User: The target is a putative endonuclease from bacteria, and the binder is a small designed protein.
Target sequence: MPNAWVYILRCADGSYYVGSARGSDLGKRIAEHQAGAYGGFAASRRPVELAFSEGFDRIEDAVAAERQIKGWSRIKKEALIAGAYDRLRELSRRRRES
Starting binder sequence: MTRKEFWEAQNRLLNGSPYPEDLSPAEREKAIRDLAVFIREQRAYLATGKHTQLQRVALAVAEDYYRELTA

Modelled complex:
Amino acid sequence: MPNAWVYILRCADGSYYVGSARGSDLGKRIAEHQAGAYGGFAASRRPVELAFSEGFDRIEDAVAAERQIKGWSRIKKEALIAGAYDRLRELSRRRRES
Amino acid sequence: MTRKEFWEAQNRLLNGSPYPEDLSPAEREKAIRDLAVFIREQRAYLATGKHTQLQRVALAVAEDYYRELTA
Repeated sequence: MPNAWVYILRCADGSYYVGSARGSDLGKRIAEHQAGAYGGFAASRRPVELAFSEGFDRIEDAVAAERQIKGWSRIKKEALIAGAYDRLRELSRRRRES
Repeated sequence: MTRKEFWEAQNRLLNGSPYPEDLSPAEREKAIRDLAVFIREQRAYLATGKHTQLQRVALAVAEDYYRELTA
């Protein structure tokens, strides 16, 4: 059983929120977002929907994954959500401009 | 490699690597060495069955880039 999660929420306006959660109960974390418990970006864009999640044995790895995914373009986040790993691979190969 | 070094390497790979033609010869040699270490370690971890989807993608990206740099 995982001890931590990274997740992506699809917000009502179509934007994405990336987060991580300690513990095995991701469903509780999502319910808390729906209730506005954390305020901010996701609360102001409710309702939200779980679009992606991945479990980890260690919270540190979930946090590292969260930080990594947060920095991604929308199109890369969408590729991850869709399970389009060949597309994510292509999008991740090179960059032209900083 | 340390856990921190691993996450930094994975992050760089998944944010995009420079085109091979944009690397100096010294940068290319260093990239080849760093990728070889990353690939070897990730293949060993993949063999344990305890990998994440992100790790699978990062390994594939690393393998692709290594092939480009060594072609």
All structures and binding effects discussed here are computed predictions; none has been measured in a laboratory. Taking the starting design as the template, does lysine in place of Leu54 strengthen or weaken the predicted complex with the target?

Advisor: It weakens it, by prediction, so the template stays as it is. Leu54 is on the binder's third helix, where it packs against the target's Ile69, Trp72 and Leu80. The model finds no reliable placement for Lys54, so its new contacts can't be described. A likely reason for the loss is that a charged side chain suits this greasy patch poorly.

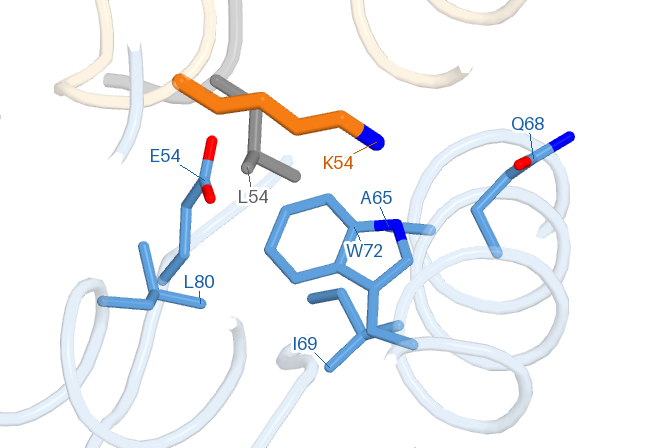
Lysine in place of Leu54, with the old side chain in gray, the new one in orange and target residues including Ile69, Trp72 and Leu80 in blue. Throughout, dashed lines are the polar contacts of just the one model drawn; the description keeps to bonds found in a majority of the models.

User: Would the candidate with tryptophan in place of Tyr19, glutamine in place of Glu21 and glutamine in place of Glu68 be predicted to bind the target less well than the template?

Advisor: Yes, less well, so none of the three mutations is kept. In the template, Tyr19 lies in a loop and packs on the target's Arg95, while Glu68, on the third helix, forms a salt bridge with the target's Arg93. Glu21 has no steady contact. None of the new side chains is placed with confidence. Removing two negative charges near an arginine-rich stretch may contribute, but the three mutations can't be separated here.

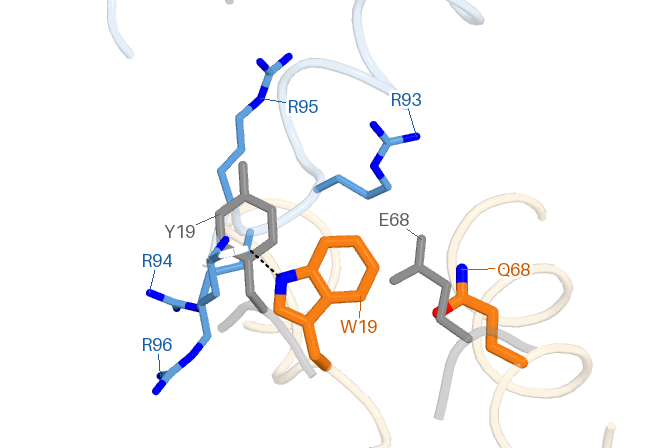
Tryptophan in place of Tyr19 and glutamine in place of Glu68, drawn with target residues Arg93, Arg94, Arg95 and Arg96.

User: Is the combination of threonine in place of Asn15, tryptophan in place of Tyr19 and leucine in place of Val61 a predicted upgrade?

Advisor: No, a predicted downgrade, and the template is unchanged. Asn15, on the first helix, only grazes the target's Trp72, Lys76 and Ser92. Tyr19 packs on Arg95, and Val61, on the third helix, packs on the target's Arg89. The new side chains have no dependable positions, so the contacts don't show which mutation does the damage.

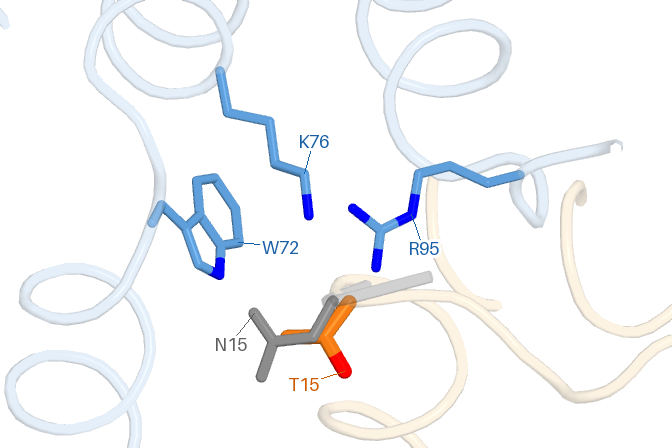
Threonine in place of Asn15, drawn with target residues Trp72, Lys76 and Arg95.

User: I would be grateful to learn whether the candidate with isoleucine in place of Gln53 is expected to keep, gain or lose binding to the target.

Advisor: It is expected to gain binding, and it becomes the new template. Gln53 starts the third helix, packing on the target's Glu54 and Tyr85, with its backbone hydrogen-bonded to Glu54. Ile53 keeps all of that and adds packing on the target's Phe52. A greasy side chain probably suits these aromatic neighbors better than a polar one. Elsewhere, the binder's Tyr19 gains a hydrogen bond to the backbone of Arg96, and Leu54 now also packs on Ala65.

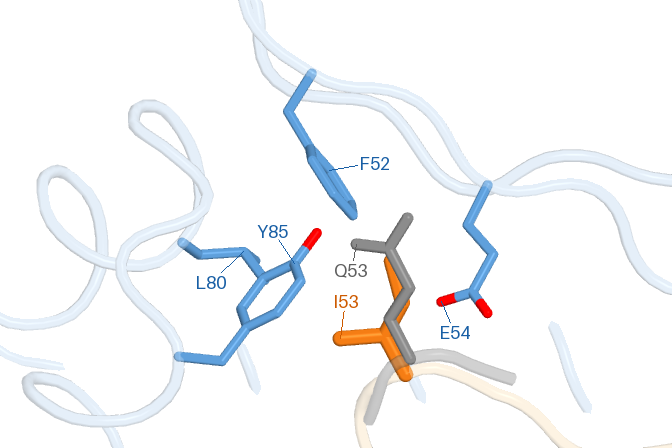
Isoleucine in place of Gln53, drawn with target residues Phe52, Glu54, Leu80 and Tyr85.

User: With Ile53 now in the template, does aspartate in place of Gly16 strengthen or weaken the predicted complex?

Advisor: It weakens it in the prediction, so Gly16 stays. This loop glycine shares a backbone-to-backbone hydrogen bond with the target's Ser92. Asp16 makes no steady contact with the target at all. Losing that hydrogen bond is the likeliest cause visible in the contacts, and the new negative charge finds no arginine partner to make up for it.

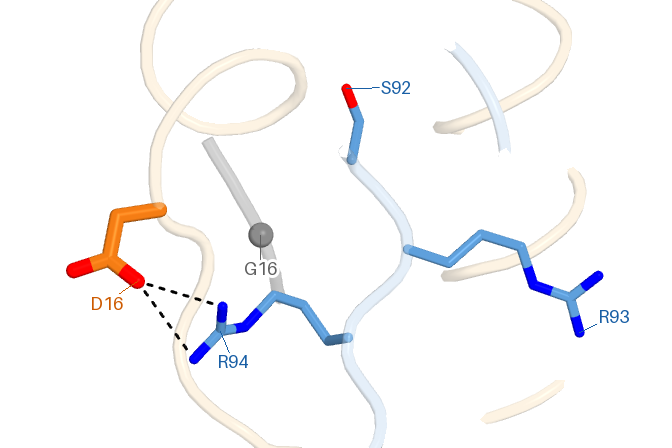
Aspartate in place of Gly16, drawn with target residues Ser92, Arg93 and Arg94.

User: Would the candidate with tyrosine in place of Arg3, phenylalanine in place of Glu21 and arginine in place of Leu54 be predicted to bind less well than the template?

Advisor: Yes, far less well, and the template stands. Arg3, on the first helix, forms a salt bridge with the target's Asp61 and packs on Arg58, despite the like charge there. Glu21 now pairs with the target's Arg96, and Leu54 packs on Ala65, Ile69 and Trp72. None of the replacements has a trustworthy position. Two charged partners and a greasy contact are removed together, which may explain the size of the drop, but not each mutation's share.

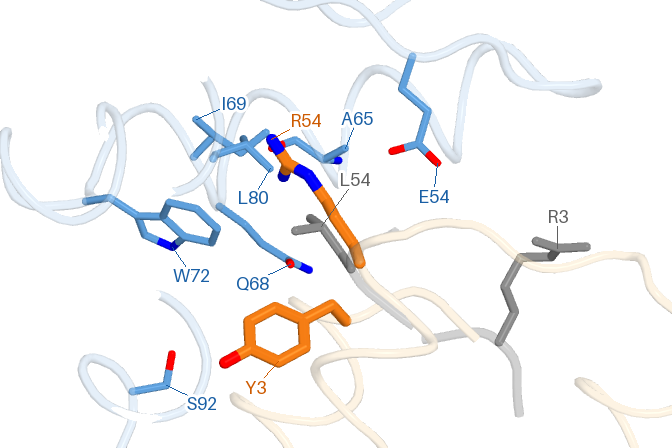
Arginine in place of Leu54 and tyrosine in place of Arg3, laid onto the earlier design's pose, with target residues including Ala65, Ile69 and Trp72.

User: Is isoleucine in place of Tyr19, on its own, a predicted upgrade?

Advisor: No, a predicted downgrade, so Tyr19 remains. In the current template it packs on the target's Arg94, Arg95 and Arg96, and its side chain hydrogen-bonds to the backbone of Arg95 and Arg96. Ile19 has no steady contact. Isoleucine can't form side-chain hydrogen bonds, which probably accounts for part of the loss.

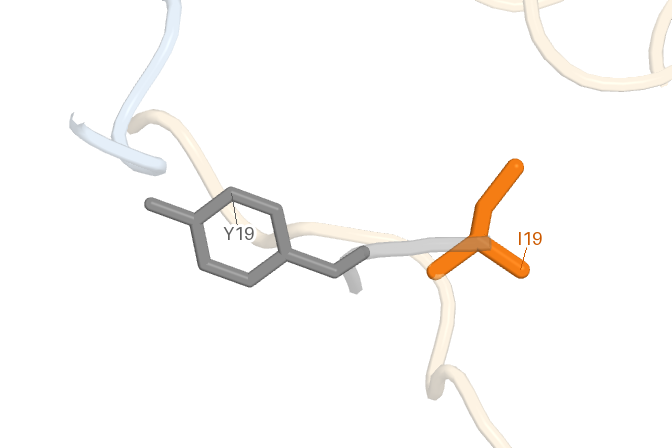
Isoleucine in place of Tyr19, with the old binder laid onto the new pose and no target residue close enough to be drawn.

User: I would be grateful to learn whether histidine in place of Leu13 is expected to keep, gain or lose binding to the target.

Advisor: It is expected to lose binding, and Leu13 is retained. The residue is on the first helix, at the rim of the interface, and both leucine and histidine make only slight contact with the target's Ser92. The one recorded loss is elsewhere: Tyr19 no longer hydrogen-bonds to the backbone of Arg96. The contacts don't really explain the result.

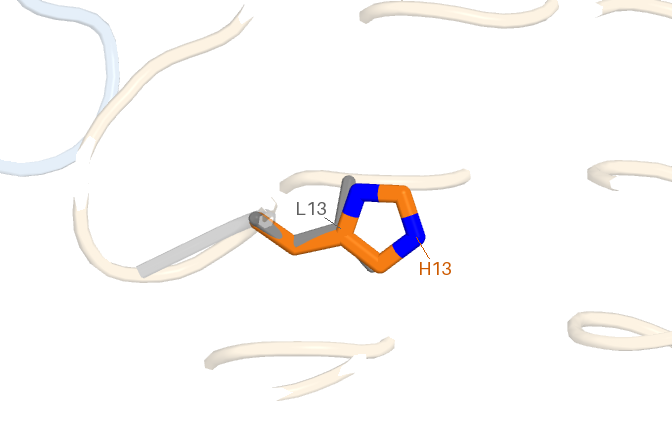
Histidine in place of Leu13, with no target residue close enough to be drawn.

User: Does the combination of arginine in place of Trp7, glutamate in place of Asn11 and methionine in place of Ile53 strengthen or weaken the predicted complex?

Advisor: It does neither: predicted binding is about the same, and the template is kept. On the first helix, Trp7 packs on the target's Asp61 and Ala64 and hydrogen-bonds to Asp61; Arg7 trades this for a salt bridge with Asp61. Glu11 still packs on Gln68, as Asn11 does, and adds a backbone hydrogen bond to it. Met53 leaves Phe52 and Glu54 for Leu80 and Gly83, while still packing on Tyr85. Gains and losses seem to offset one another, though the individual effects remain unknown.

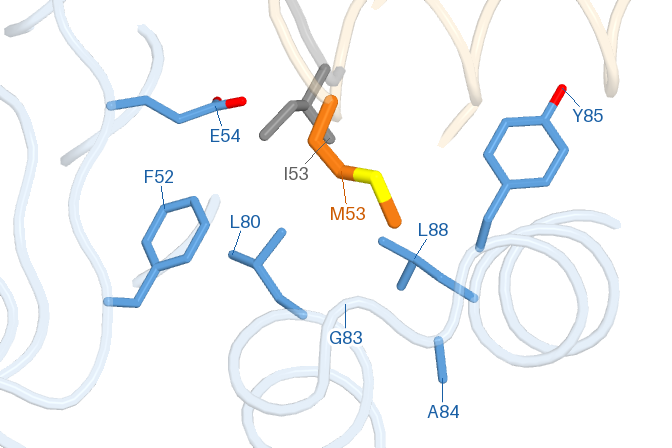
Methionine in place of Ile53, drawn with target residues including Phe52, Leu80, Gly83 and Tyr85.

User: Would glutamine in place of Val61 be predicted to bind the target less well than the template?

Advisor: Yes, less well, so Val61 stays. Valine and glutamine both pack on the target's Arg89, so the list of contacts barely separates them. One possible reason is that the polar side chain is a poorer fit than the small greasy one at this point on the third helix.

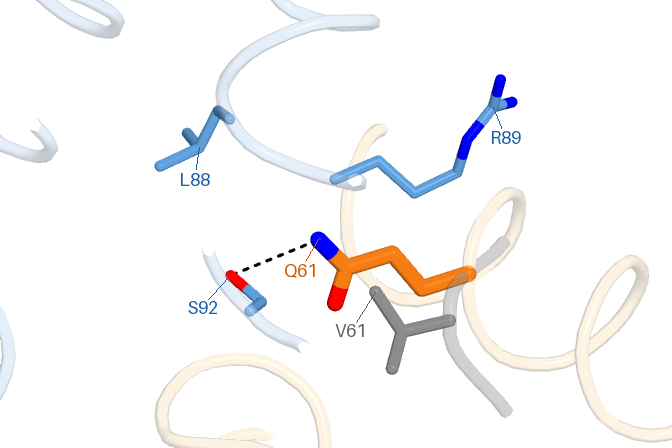
Glutamine in place of Val61, drawn with target residues Leu88, Arg89 and Ser92.

User: Is lysine in place of Asp64 a predicted upgrade?

Advisor: No, it is a severe downgrade by prediction, and the mutation is dropped. Asp64, on the third helix, forms salt bridges with the target's Arg89 and Arg93. Lys64 has no reliable pose, but it brings a positive charge to a spot facing two arginines. Repulsion in place of attraction is the likely cause.

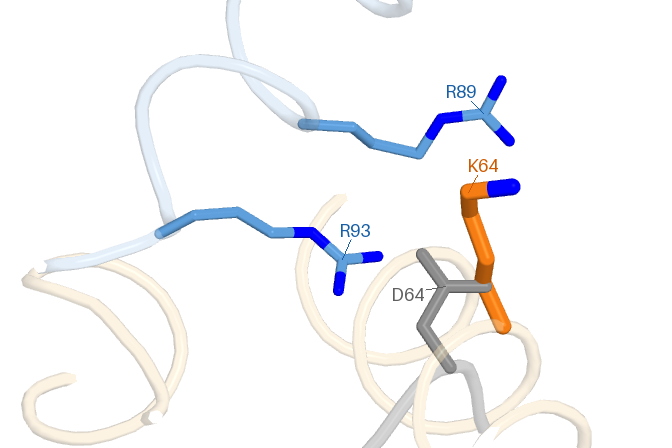
Lysine in place of Asp64, drawn with target residues Arg89 and Arg93.

User: I would be grateful to learn whether methionine in place of Ala60 is expected to keep, gain or lose binding to the target.

Advisor: It is expected to keep it, at about the same level, so the template doesn't change. Ala60 packs on the target's Arg89 from the third helix, and so does Met60. The longer side chain adds no new partner, and Tyr19 loses its hydrogen bond to the backbone of Arg96. The site appears to tolerate extra bulk without rewarding it.

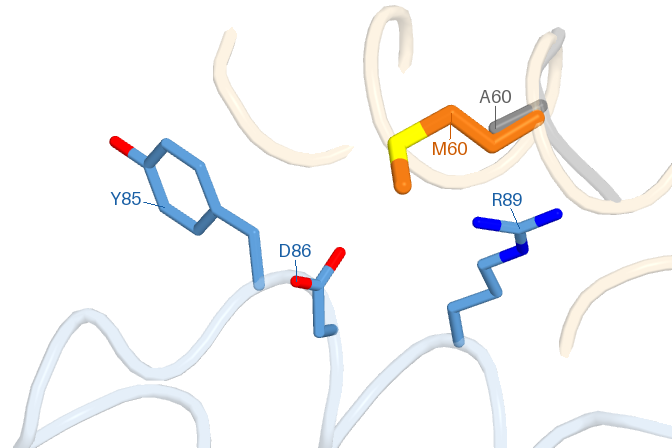
Methionine in place of Ala60, drawn with target residues Tyr85, Asp86 and Arg89.

User: Does the candidate with glutamate in place of Pro18, tryptophan in place of Asp22 and arginine in place of Thr52 form a stronger or weaker predicted complex?

Advisor: A weaker one, so all three mutations are set aside. Arg52 does well locally: where Thr52 packs on the target's Phe56, the arginine also packs on Glu54, forms a salt bridge with it and hydrogen-bonds to the backbone of Gly55. On the other side, Asp22 gives up its salt bridge with Arg96, and Trp22 touches nothing steadily. Pro18 had only a faint contact with Arg94, and Glu18 has none. Tyr19 also loses its contacts with Arg94 and Arg96. The losses around the arginines may outweigh the gain at position 52.

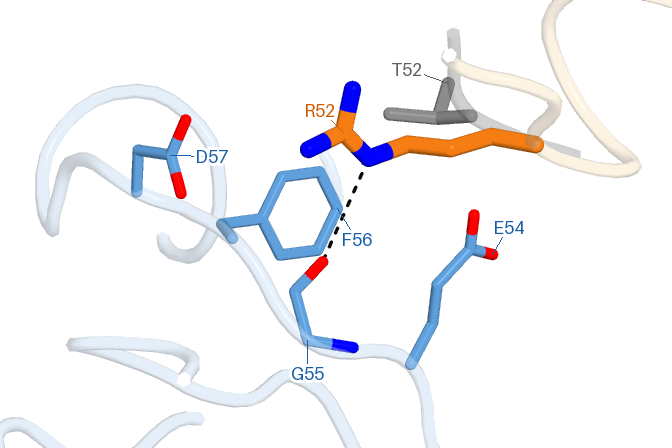
Arginine in place of Thr52, drawn with target residues Glu54, Gly55, Phe56 and Asp57.

User: Would the candidate with lysine in place of Tyr19, lysine in place of Gln42 and arginine in place of His51 be predicted to bind less well than the template?

Advisor: No, it would bind better by prediction, and it becomes the new template. Lys19 keeps packing on the target's Arg95 and forms a salt bridge with Glu97, while giving up tyrosine's hydrogen bonds to the backbone of Arg95 and Arg96. Positions 42 and 51 have no steady target contact before or after. The new salt bridge may help, but the gain belongs to the three mutations together. Around Ile53, packing shifts from Phe52 toward Gly83 and Ala84.

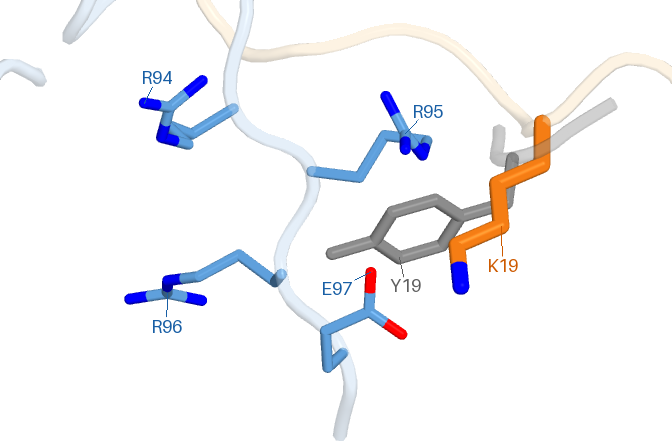
Lysine in place of Tyr19, drawn with target residues Arg94, Arg95, Arg96 and Glu97.

User: On this new template, is asparagine in place of Leu13 a predicted upgrade?

Advisor: Yes, a predicted upgrade, and Asn13 is carried forward. Like leucine, it makes only slight contact with the target's Ser92. The recorded gain is at a distance, where the binder's Glu68 now forms a salt bridge with Arg93. How a change at position 13 would bring that about isn't clear from the contacts. Polarity alone is no explanation, since histidine was predicted to be worse here on an earlier template.

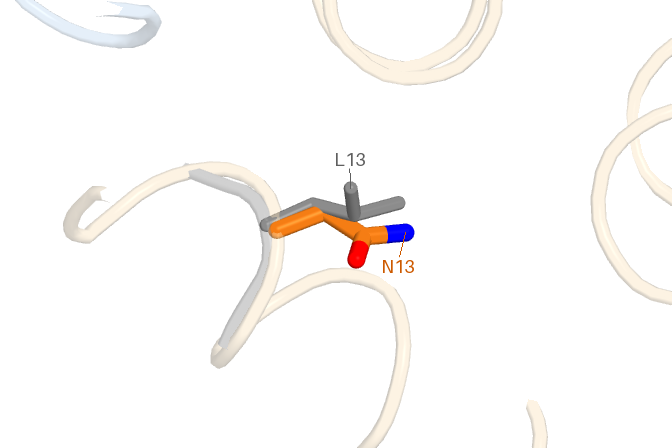
Asparagine in place of Leu13, with no target residue close enough to be drawn.

User: I would be grateful to learn whether the candidate with histidine in place of Asn11, alanine in place of Val61 and alanine in place of Glu68 is expected to keep, gain or lose binding.

Advisor: It is expected to lose a great deal of binding, so the template stays put. His11 still packs on the target's Gln68 and even adds a hydrogen bond to it. Ala61, however, barely reaches Arg89, where Val61 packs on both Arg89 and Ser92. Ala68 makes no steady contact, where Glu68 has salt bridges with Arg93 and Arg95. The lost charge pairing is a plausible contributor, though the mutations aren't tested apart.

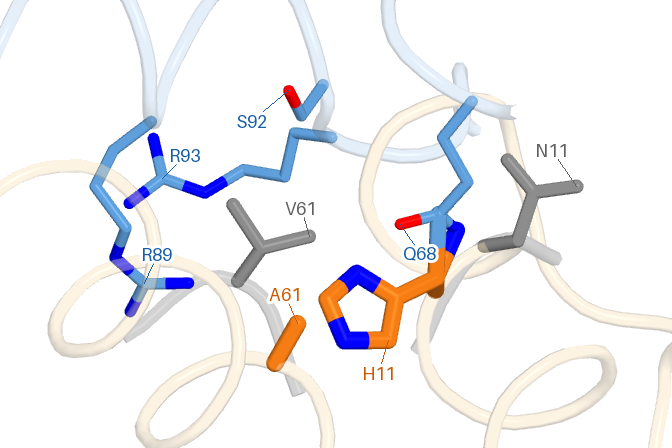
Histidine in place of Asn11 and alanine in place of Val61, drawn with target residues Gln68, Arg89, Ser92 and Arg93.

User: Does the combination of leucine in place of Arg56, tyrosine in place of Asp64 and leucine in place of Tyr65 strengthen or weaken the predicted complex?

Advisor: It weakens it greatly in the prediction, and nothing is carried forward. All three residues are on the third helix: Arg56 packs on the target's Tyr85, Asp64 forms salt bridges with Arg89 and Arg93, and Tyr65 packs on Arg95. The replacements have no dependable placement. Losing the negative charge at position 64 is probably part of the cause, but the shares can't be divided.

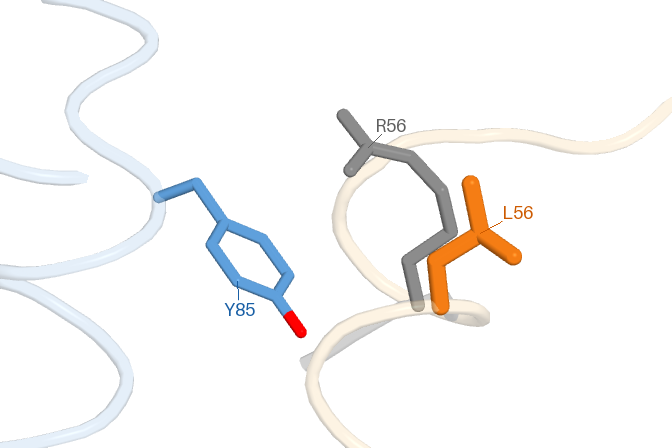
Leucine in place of Arg56, laid onto the earlier design's pose and drawn with target residue Tyr85.

User: Would arginine in place of Val61 be predicted to bind the target less well than the template?

Advisor: Yes, far less well, so Val61 is kept. Arg61 packs on the target's Ser92 and Arg93 instead of Ser92 and Arg89. Meanwhile, the neighboring Asp64 loses both its salt bridge and its packing with Arg93. Another positive charge among the target's arginines is the likely problem, and the contacts Leu14 gains with Trp72 and Ser92 don't compensate.

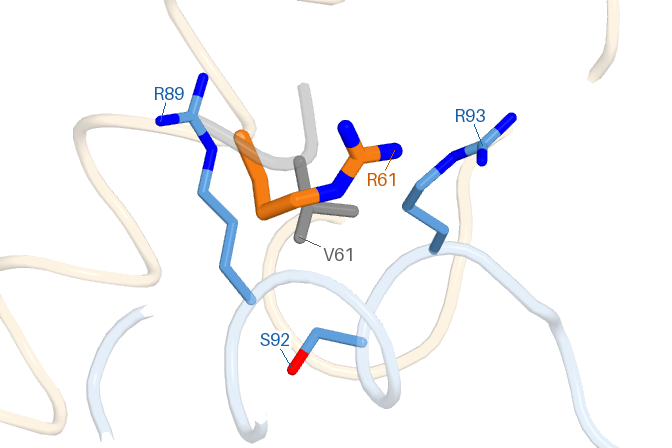
Arginine in place of Val61, drawn with target residues Arg89, Ser92 and Arg93.

User: Is tyrosine in place of Arg3, tested alone, a predicted upgrade?

Advisor: No, a large predicted downgrade, and Arg3 stays. It forms a salt bridge with the target's Asp61, whereas Tyr3 barely touches that residue. Nearby, Trp7 loses its hydrogen bond and packing with Asp61, and Gln10 loses its hydrogen bond to Gln68. Loss of the charge pair is the probable root, and Leu54's new contacts with Glu54 and Leu80 don't make up for it.

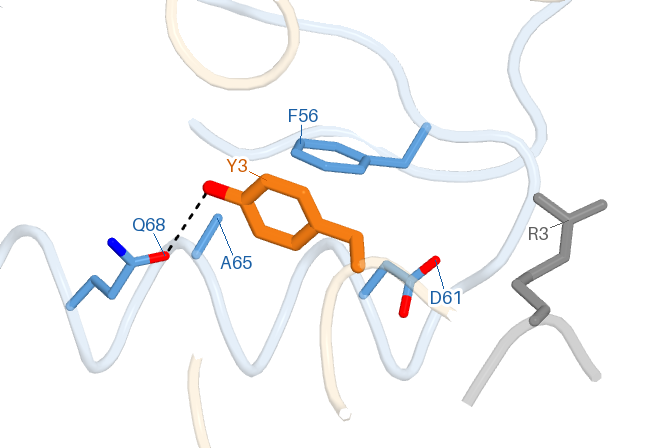
Tyrosine in place of Arg3, with the old binder laid onto the new pose and target residues Phe56, Asp61, Ala65 and Gln68 drawn.

User: Which design is predicted to be best overall, and how does it differ from the start?

Advisor: The best is the template carrying Asn13, Lys19, Lys42, Arg51 and Ile53. It is predicted to bind far better than the starting design, and its modelled interface is confident.
Best binder sequence: MTRKEFWEAQNRNLNGSPKPEDLSPAEREKAIRDLAVFIREKRAYLATGKRTILQRVALAVAEDYYRELTA

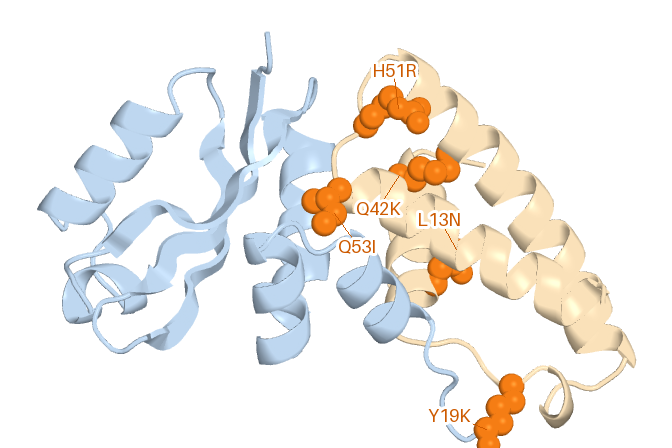
The whole final complex, with the target in pale blue, the binder in pale orange and the side chains that differ from the start as orange spheres.

User: What does this target want from a binder?

Advisor: The predictions favor three kinds of contact. The first is a greasy one at the start of the third helix. Leucine at position 54 faces the target's Trp72 and its surroundings, and lysine there is predicted to be worse. At position 53, near Tyr85, isoleucine is favored over glutamine; methionine appears only in a combination that breaks even.

The second is negative charge facing the target's arginines. Asp64 pairs with Arg89 and Arg93, and reversing its charge is among the most damaging single mutations. Glu68 pairs with Arg93 and Arg95, but its replacements were only tried alongside others, so its own weight is less certain. Between them, Val61 is best left small and greasy: glutamine is predicted to be worse and arginine far worse, while leucine and alanine appear only in losing combinations.

The third is a positive charge at position 3, where arginine pairs with the target's Asp61 and tyrosine does not replace it.

The loops and rim are subtler. Gly16 is favored over aspartate. At position 19, isoleucine loses contact, while lysine, which reaches Glu97, belongs to a winning combination. Asparagine is favored at position 13 for reasons the contacts leave open, and position 60 accepts methionine without benefit.

What to avoid, then, is positive charge next to Arg89 and Arg93, charge in the greasy patch around Trp72, and the loss of the salt bridge to Asp61. Lysine at position 19 is a reminder that a positive side chain can still fit near the arginines when an acidic partner such as Glu97 is within reach.